The surface this binder covers on its target, a bacterial MJ0042 family finger-like domain-containing protein, has two parts. One is an arginine-rich stretch of strands and loops toward the N-terminus. The other, later in the chain, is a hydrophobic patch bordered by lysines.

Target sequence: MATKKLAAGDCIEARCTRCRAVLNHTIVAMVGEKIIRVECNTCRGMHNYRGEKTTKEPAARTTRTAAAAAPRKARKDPGAAEREEWESLSPAMEPGRALPYDMNGKFRVNSLVAHPVFGLGVVKVVVTPNKMQVLFQDGKKLLRCG

Starting binder: SRNLSIDEIYEIFYDYQEKVEEDEEISESDKRIINRIFGLMYRDLEEYEERGLSGREAIEKLEYYYLGYADNYPVFKRLFEKLLQ

In silico complex, binder last:
Amino acid sequence: MATKKLAAGDCIEARCTRCRAVLNHTIVAMVGEKIIRVECNTCRGMHNYRGEKTTKEPAARTTRTAAAAAPRKARKDPGAAEREEWESLSPAMEPGRALPYDMNGKFRVNSLVAHPVFGLGVVKVVVTPNKMQVLFQDGKKLLRCG
Amino acid sequence: SRNLSIDEIYEIFYDYQEKVEEDEEISESDKRIINRIFGLMYRDLEEYEERGLSGREAIEKLEYYYLGYADNYPVFKRLFEKLLQ
Repeated sequence: MATKKLAAGDCIEARCTRCRAVLNHTIVAMVGEKIIRVECNTCRGMHNYRGEKTTKEPAARTTRTAAAAAPRKARKDPGAAEREEWESLSPAMEPGRALPYDMNGKFRVNSLVAHPVFGLGVVKVVVTPNKMQVLFQDGKKLLRCG
Repeated sequence: SRNLSIDEIYEIFYDYQEKVEEDEEISESDKRIINRIFGLMYRDLEEYEERGLSGREAIEKLEYYYLGYADNYPVFKRLFEKLLQ
């Protein structure tokens, strides 16, 4: 019989929710044969046991390119017009002159904004009381402002 | 609300990211943006822990800075409802 009995104190590969990676863990708690809690040996965080999720990208590469896979061709991009508008403005954008995004900051229509998630954008509309619509490469986004 | 520990907040973040990854109605471009926002939230949570903030204090700061993304990405509304219950 090759069955190995796991116990608290044993090491196991598990997903660490703090590190966001599969890493070595120490088993902290079990119920029967079920692992309940683990401690990450890298960050020392204690959390529920999460085995590696196997649904992501199990692409086995063969020596030949897979010819039968249907490519997921995009239908027309519903944001294409907004991206095209952003791209037409892009040559005149000066990143060093962009105002850093601040959710309490005041912005005017046509201000250039540097957003930590969306990048460079141009304010299109200010919406009372404390929102604005900003055009980024990824489309128009509704942002809080002052 | 209840006193969530920092570790419990990390677990909730992970669970909600997993829900996003499995949601076929969210475009791949939106998934990338949502994951980038989570990345910023993880970074801030690490800072709050280093500063000695409680889970409650961390949640309040996270809500202040990140709930606005719910206007574009509804998962953040559900996330903060969970964190504040």

Every structure and outcome here comes from computation, and no affinity has been measured.

At the start, binder helix 1 lies along the basic stretch. Its Asp7, Glu11 and Asp15 pair with target Arg18, Arg37 and Arg50, while its Tyr10 and Tyr14 rest against arginines. Helix 2 bridges both regions, setting Ile33 and Ile37 against target Phe118 and Val117. Helix 3 covers target Met103, the loop from His115 to Phe118, and the strand carrying Lys141 and Leu142. Each variant is built from and compared with the best design so far, which I call the template.

The first variant combines Y10D and N72L, for a large predicted loss. In the template, binder Tyr10 leans on target Arg18, and binder Asn72 touches target Lys141 and hydrogen-bonds to the Leu142 backbone. Aspartate lacks the broad ring and leucine lacks the amide, so either could be responsible. The variant cannot be placed reliably on the target, leaving its contacts unknown.

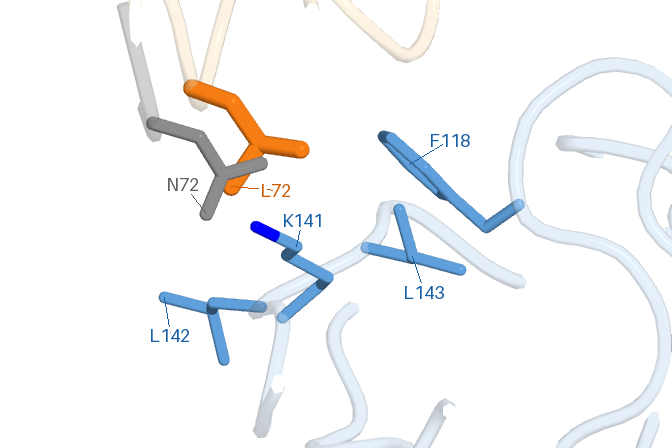
N72L near target Lys141 and Leu142, with the old side chain gray, the new one orange and target residues blue. In every panel, a dashed line is a polar contact in that particular model; a bond that most other predictions lack is treated as absent in the text.

With E11D and Y42Q, computed binding goes up. The shorter acid on helix 1 gives up target Arg37 for a salt bridge to Arg50 and a hydrogen bond to Thr17, while keeping His47 and the Asn48 backbone. On helix 2, Gln42 only grazes target Arg20, where the tyrosine lay against it, and binder Gln17 now hydrogen-bonds to that arginine. Aspartate may fit this polar site better, though the two effects cannot be separated. Both substitutions enter the template.

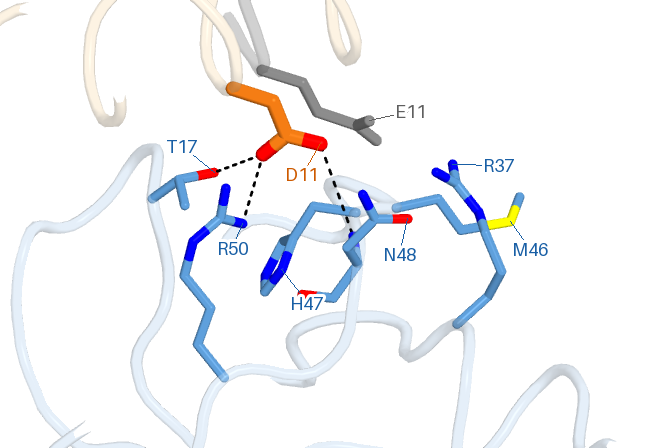
E11D among target Thr17, Arg37, His47, Asn48 and Arg50.

I6M alone leaves computed binding about level. Ile6 on helix 1 has no lasting contact with the target, and methionine merely brushes target Arg18. A hydrogen bond also appears between binder Gln42 and target Arg20, without evident benefit. The template keeps isoleucine.

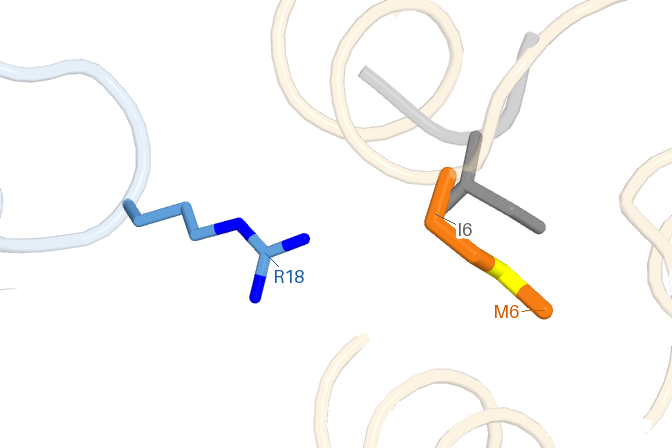
I6M beside target Arg18.

The Y14W variant is predicted to bind more weakly. Tyr14 on helix 1 nestles among target Arg15, Thr17, Arg20 and Arg50, whereas tryptophan keeps only Thr17 and Arg50. Binder Gln17 also loses its bond to target Arg20, and new salt bridges from binder Asp11 and Glu18 do not compensate. The larger ring probably fits less well between the arginines, and tyrosine stays.

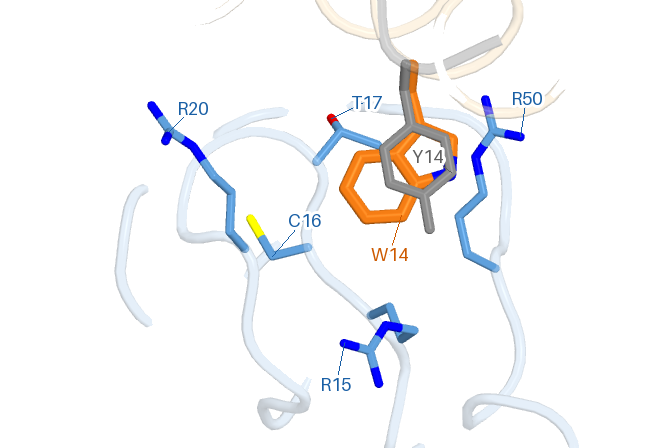
Y14W with target Arg15, Thr17, Arg20 and Arg50.

Pairing Y10I with the reversion D11E gives a predicted loss. Binder Ile10 contacts target Thr17 instead of Arg18, while binder Glu11 still reaches target Thr17, Asn48 and Arg50. The binder shifts, and its Asp7 comes away from target Gly45 and Met46. Replacing a flat ring with a branched side chain while lengthening its neighbour seems to unseat this part of helix 1, so neither is kept.

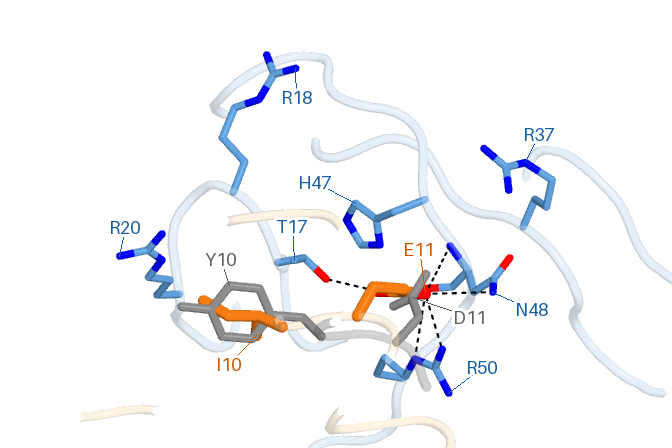
D11E and Y10I near target Thr17, Arg18, Asn48 and Arg50.

I6M, F13L, Q17N and G68Q together give a predicted gain. Where Gly68 on helix 3 offered no stable contact, glutamine lies against target Arg144 and hydrogen-bonds to its backbone and to target Tyr101. On helix 1, Leu13 and Asn17 engage target Arg20 less than their larger predecessors did, while binder Gln42 settles against it, bonding to it and to the target Arg18 backbone.

Binder Met6 again just brushes target Arg18, and it was neutral alone. The two glutamines are a plausible explanation, since an amide can both donate and accept hydrogen bonds, but no single substitution can be credited. All four join the template.

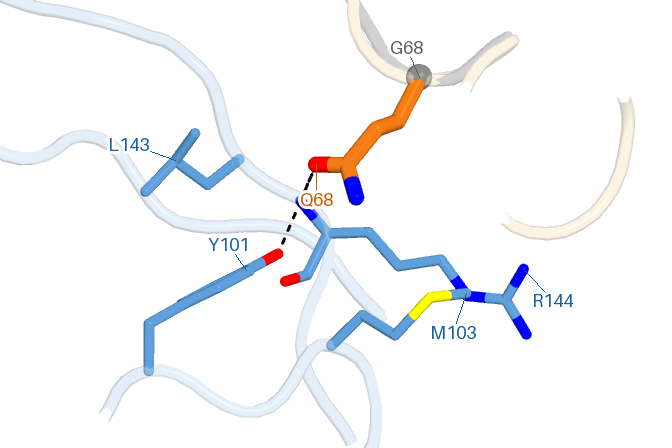
G68Q with target Tyr101, Met103, Leu143 and Arg144.

With Y64H and Y69F, both on helix 3, computed binding goes down sharply. Binder His64 still touches target Met103 but lacks the tyrosine's hydrogen bond to Asn104. Binder Phe69 retains target His115 and Phe118 and adds Val117. Nearby, binder Gln68 loses its hydrogen bonds to target Tyr101 and Arg144. Hydrophobic contact largely survives, which suggests that the polar links along this helix matter. The template is unchanged.

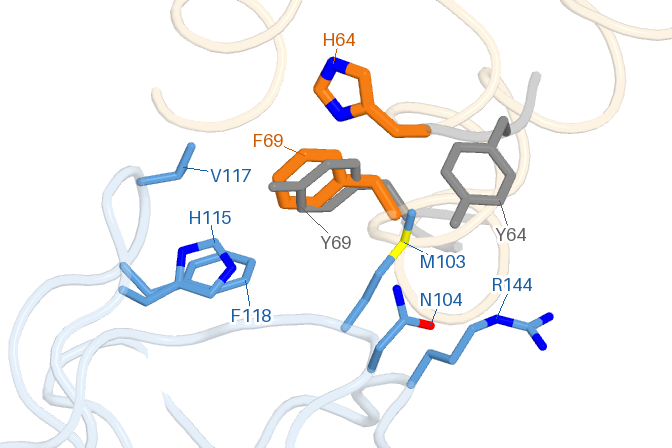
Y69F and Y64H near target Met103, Asn104, His115, Val117 and Phe118.

A variant carrying Y10F and D71E is predicted to bind more weakly. Binder Phe10 still rests on target Arg18, and Glu71 on helix 3 still pairs with target Lys131 and touches Leu142. The contacts do not explain this loss, and both substitutions are dropped.

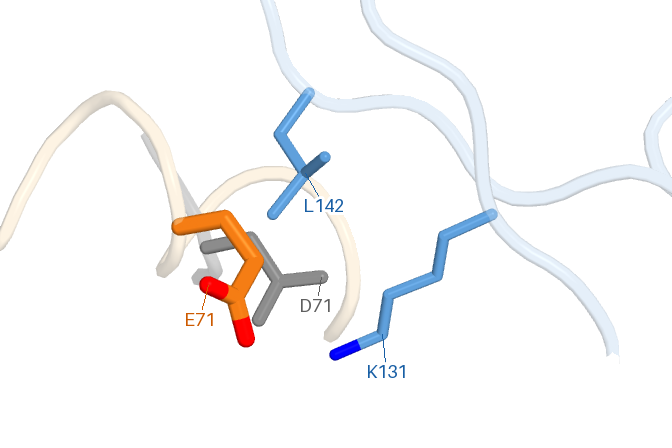
D71E beside target Lys131 and Leu142.

E18S with Q68L brings a large predicted loss, and no dependable model of the complex. In the template, Glu18 on helix 1 only skims target Lys53, whereas binder Gln68 bonds to target Tyr101 and the Arg144 backbone. Leucine is similar in size but cannot make those bonds, so it is the more obvious suspect. Removing an acid near a basic surface may also contribute.

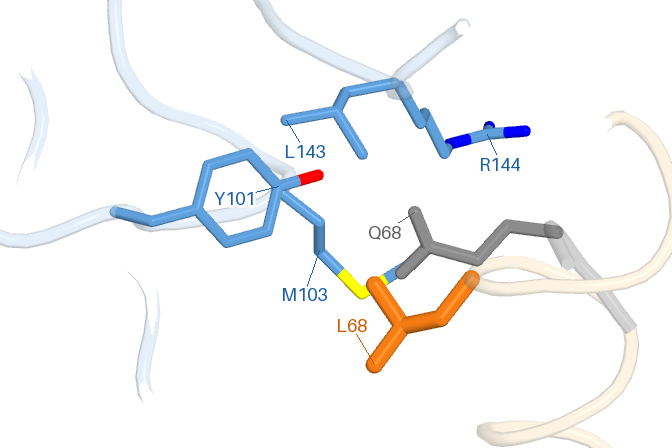
Q68L with target Tyr101, Met103, Leu143 and Arg144.

When Y14E, I33V, R36Y and Q42E are combined, computed binding goes far down. The variant's position is too uncertain to read, but every replaced residue had a job. Binder Tyr14 lay against target Arg15, Thr17 and Arg50, and binder Gln42 bonded to target Arg18 and Arg20. Binder Ile33 covered target Phe118, and binder Arg36 bonded to the target Pro116 backbone. Extra acids near arginines apparently cannot make up for disturbing so much of the fit.

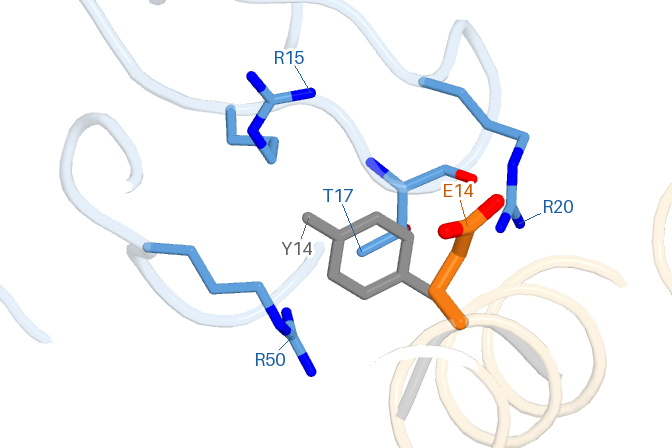
Y14E, with the variant laid onto the template's pose, near target Arg15, Thr17, Arg20 and Arg50.

R43E makes essentially no difference to predicted binding. Neither arginine nor glutamate at this helix 2 position holds a contact with the target, which probably explains why a full charge reversal is tolerated. The template retains Arg43.

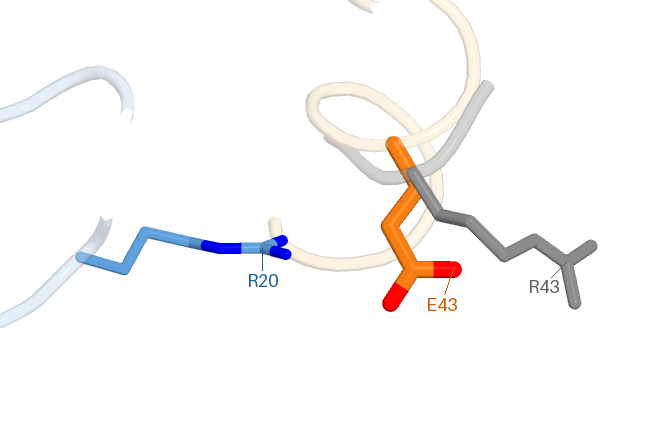
R43E with target Arg20.

The set D11H, L40M, E49Q and Y65G produces a heavy predicted loss. Binder His11 keeps none of the aspartate's contacts with target Thr17, His47 and Arg50. Binder Gln49 forfeits the salt bridge to target Arg18, and binder Gly65 no longer reaches target Met103. The binder moves, and its Asp7 also lets go of target Arg18. Met40 on helix 2 does sit more fully against target Val117, but stripping acids from the arginine-facing side likely costs much more. None is carried forward.

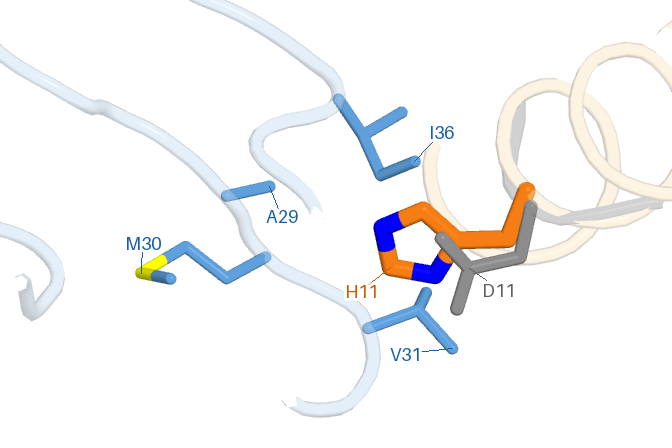
D11H, with the old binder laid onto the new pose, near target Ala29, Met30, Val31 and Ile36.

With Q68K and Y73W, the design is predicted to bind far more weakly, and no trustworthy bound arrangement emerges. Lysine replaces the hydrogen-bonding amide of binder Gln68 with a positive charge beside target Arg144. Binder Tyr73, in the loop after helix 3, touched target Phe118 and hydrogen-bonded to Lys141, and tryptophan is bulkier and has no hydroxyl. Repulsion, crowding or the missing bonds could each play a part.

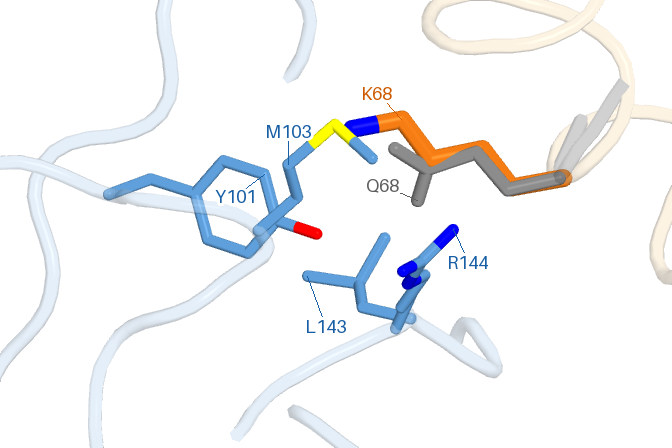
Q68K, with the variant laid onto the template's pose, near target Tyr101, Met103 and Arg144.

K19E on its own yields a predicted gain. Neither side chain at this helix 1 position makes a sustained target contact. However, the neighbouring binder Glu18 gains a salt bridge to target Arg15, as binder Tyr14 loses its hydrogen bond to the same arginine. The effect is probably indirect, with a more negative stretch of helix suiting the basic surface opposite. Glu19 becomes part of the template.

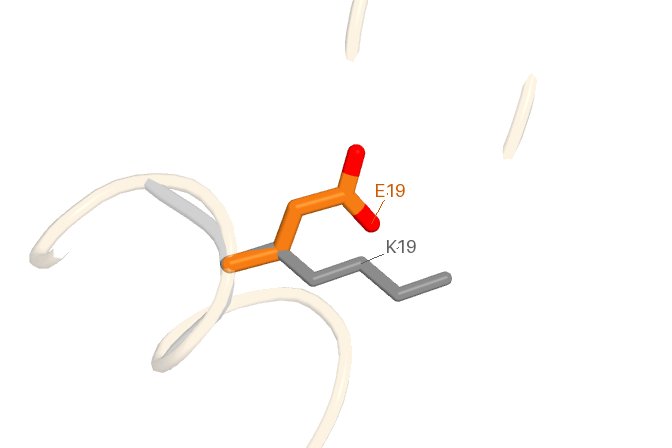
K19E, with no target residue close enough to be drawn.

Computed binding goes down steeply for D11S, D30L, R36I and Y73R, a variant with no reliably modelled complex. Serine cannot reproduce the salt bridge from binder Asp11 to target Arg50. Near target Lys141, the binder loses the lightly touching Asp30 and trades the hydrogen-bonding Tyr73 for a positive charge. Isoleucine replaces binder Arg36, which lay along target Val117. Poorer charge matching is a reasonable guess, although the individual costs are unknown.

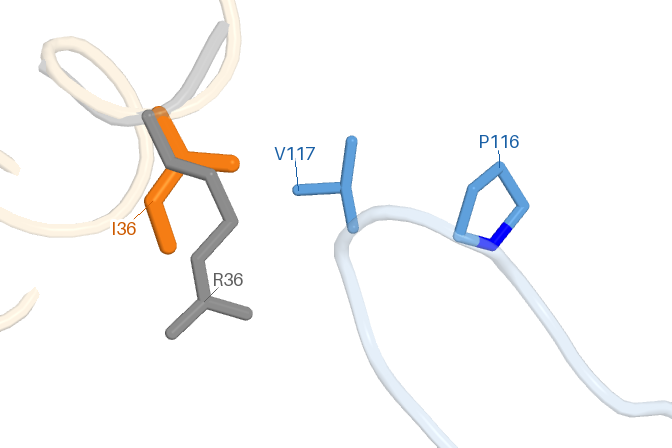
R36I, with the variant laid onto the template's pose, beside target Pro116 and Val117.

After K77R, predicted binding is about the same. The substitution preserves the charge at a helix 4 position where neither residue engages the target, and Lys77 stays in the template.

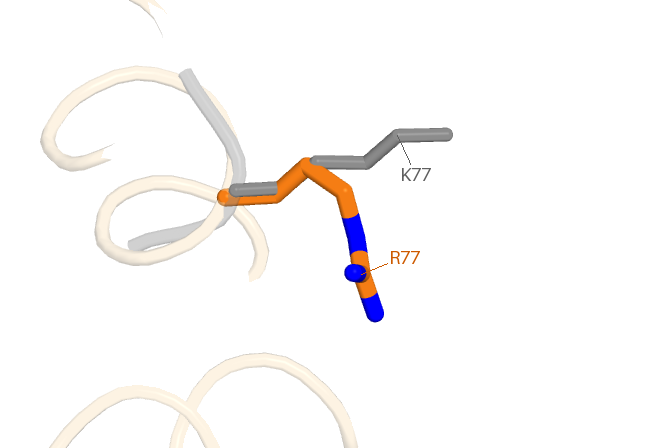
K77R, with no target residue near enough to show.

Combining E18Y, R36E, Q68F and Y69H results in a large predicted loss. Only the old contacts can guide us, because the variant's placement is uncertain. Binder Glu18 had salt bridges to target Arg15 and Lys53 that tyrosine cannot form, and binder Gln68 had hydrogen bonds unavailable to phenylalanine. Binder Arg36 and Tyr69 covered target Val117, His115 and Phe118, a patch that an acid and a smaller, more polar ring may suit less well.

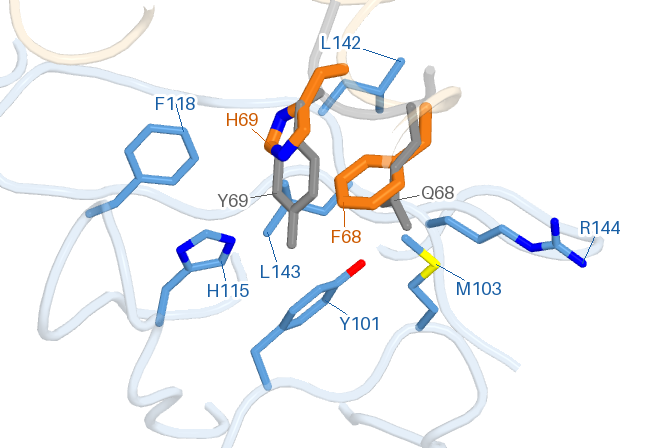
Q68F and Y69H among target Tyr101, Met103, His115, Phe118 and Arg144.

The best design overall is the template reached with K19E, which is predicted to bind far more tightly than the start and has a confidently modelled interface. It carries I6M, E11D, F13L, Q17N, K19E, Y42Q and G68Q.

Final binder: SRNLSMDEIYDILYDYNEEVEEDEEISESDKRIINRIFGLMQRDLEEYEERGLSGREAIEKLEYYYLQYADNYPVFKRLFEKLLQ

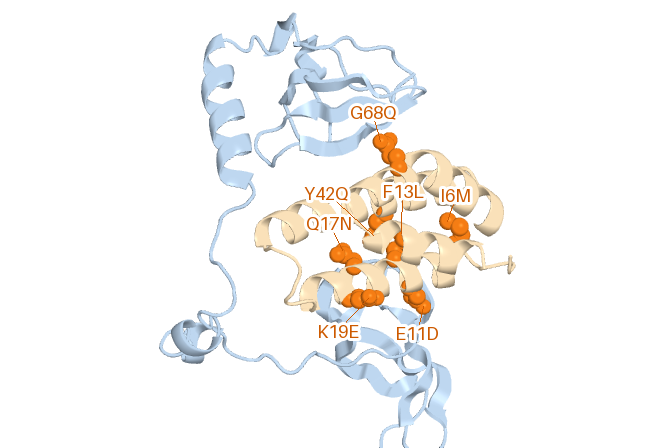
The whole final complex, with the target pale blue, the binder pale orange and the side chains that differ from the start as orange spheres.

Against this target's basic stretch, the predictions favor an acidic binder face: Asp7 and Glu49 for target Arg18, Asp11 and Asp15 for target Arg50, Glu18 for target Arg15 and Lys53, and Glu22 for that same lysine. Glutamate at binder position 19 is the only substitution shown to improve computed binding by itself. Among these charges, the favored binder keeps Tyr10 and Tyr14 as flat surfaces against the arginines, and offers the amides of Asn17 and Gln42 to target Arg20.

On the second region, the predictions favor hydrophobic cover with polar links around it. Binder Ile33, Arg36, Ile37, Tyr69 and Tyr73 surround target Val117 and Phe118. Binder Tyr64, Gln68 and Asn72 supply hydrogen bonds, and binder Asp71 pairs with target Lys131.

The predictions argue against tryptophan at binder position 14. They also disfavor removing acids that face arginines, replacing the interface tyrosines of the final design, or putting hydrophobic or positive side chains at binder position 68, although those warnings all rest on combined substitutions. The changes tried at binder positions 43 and 77 offer no predicted advantage.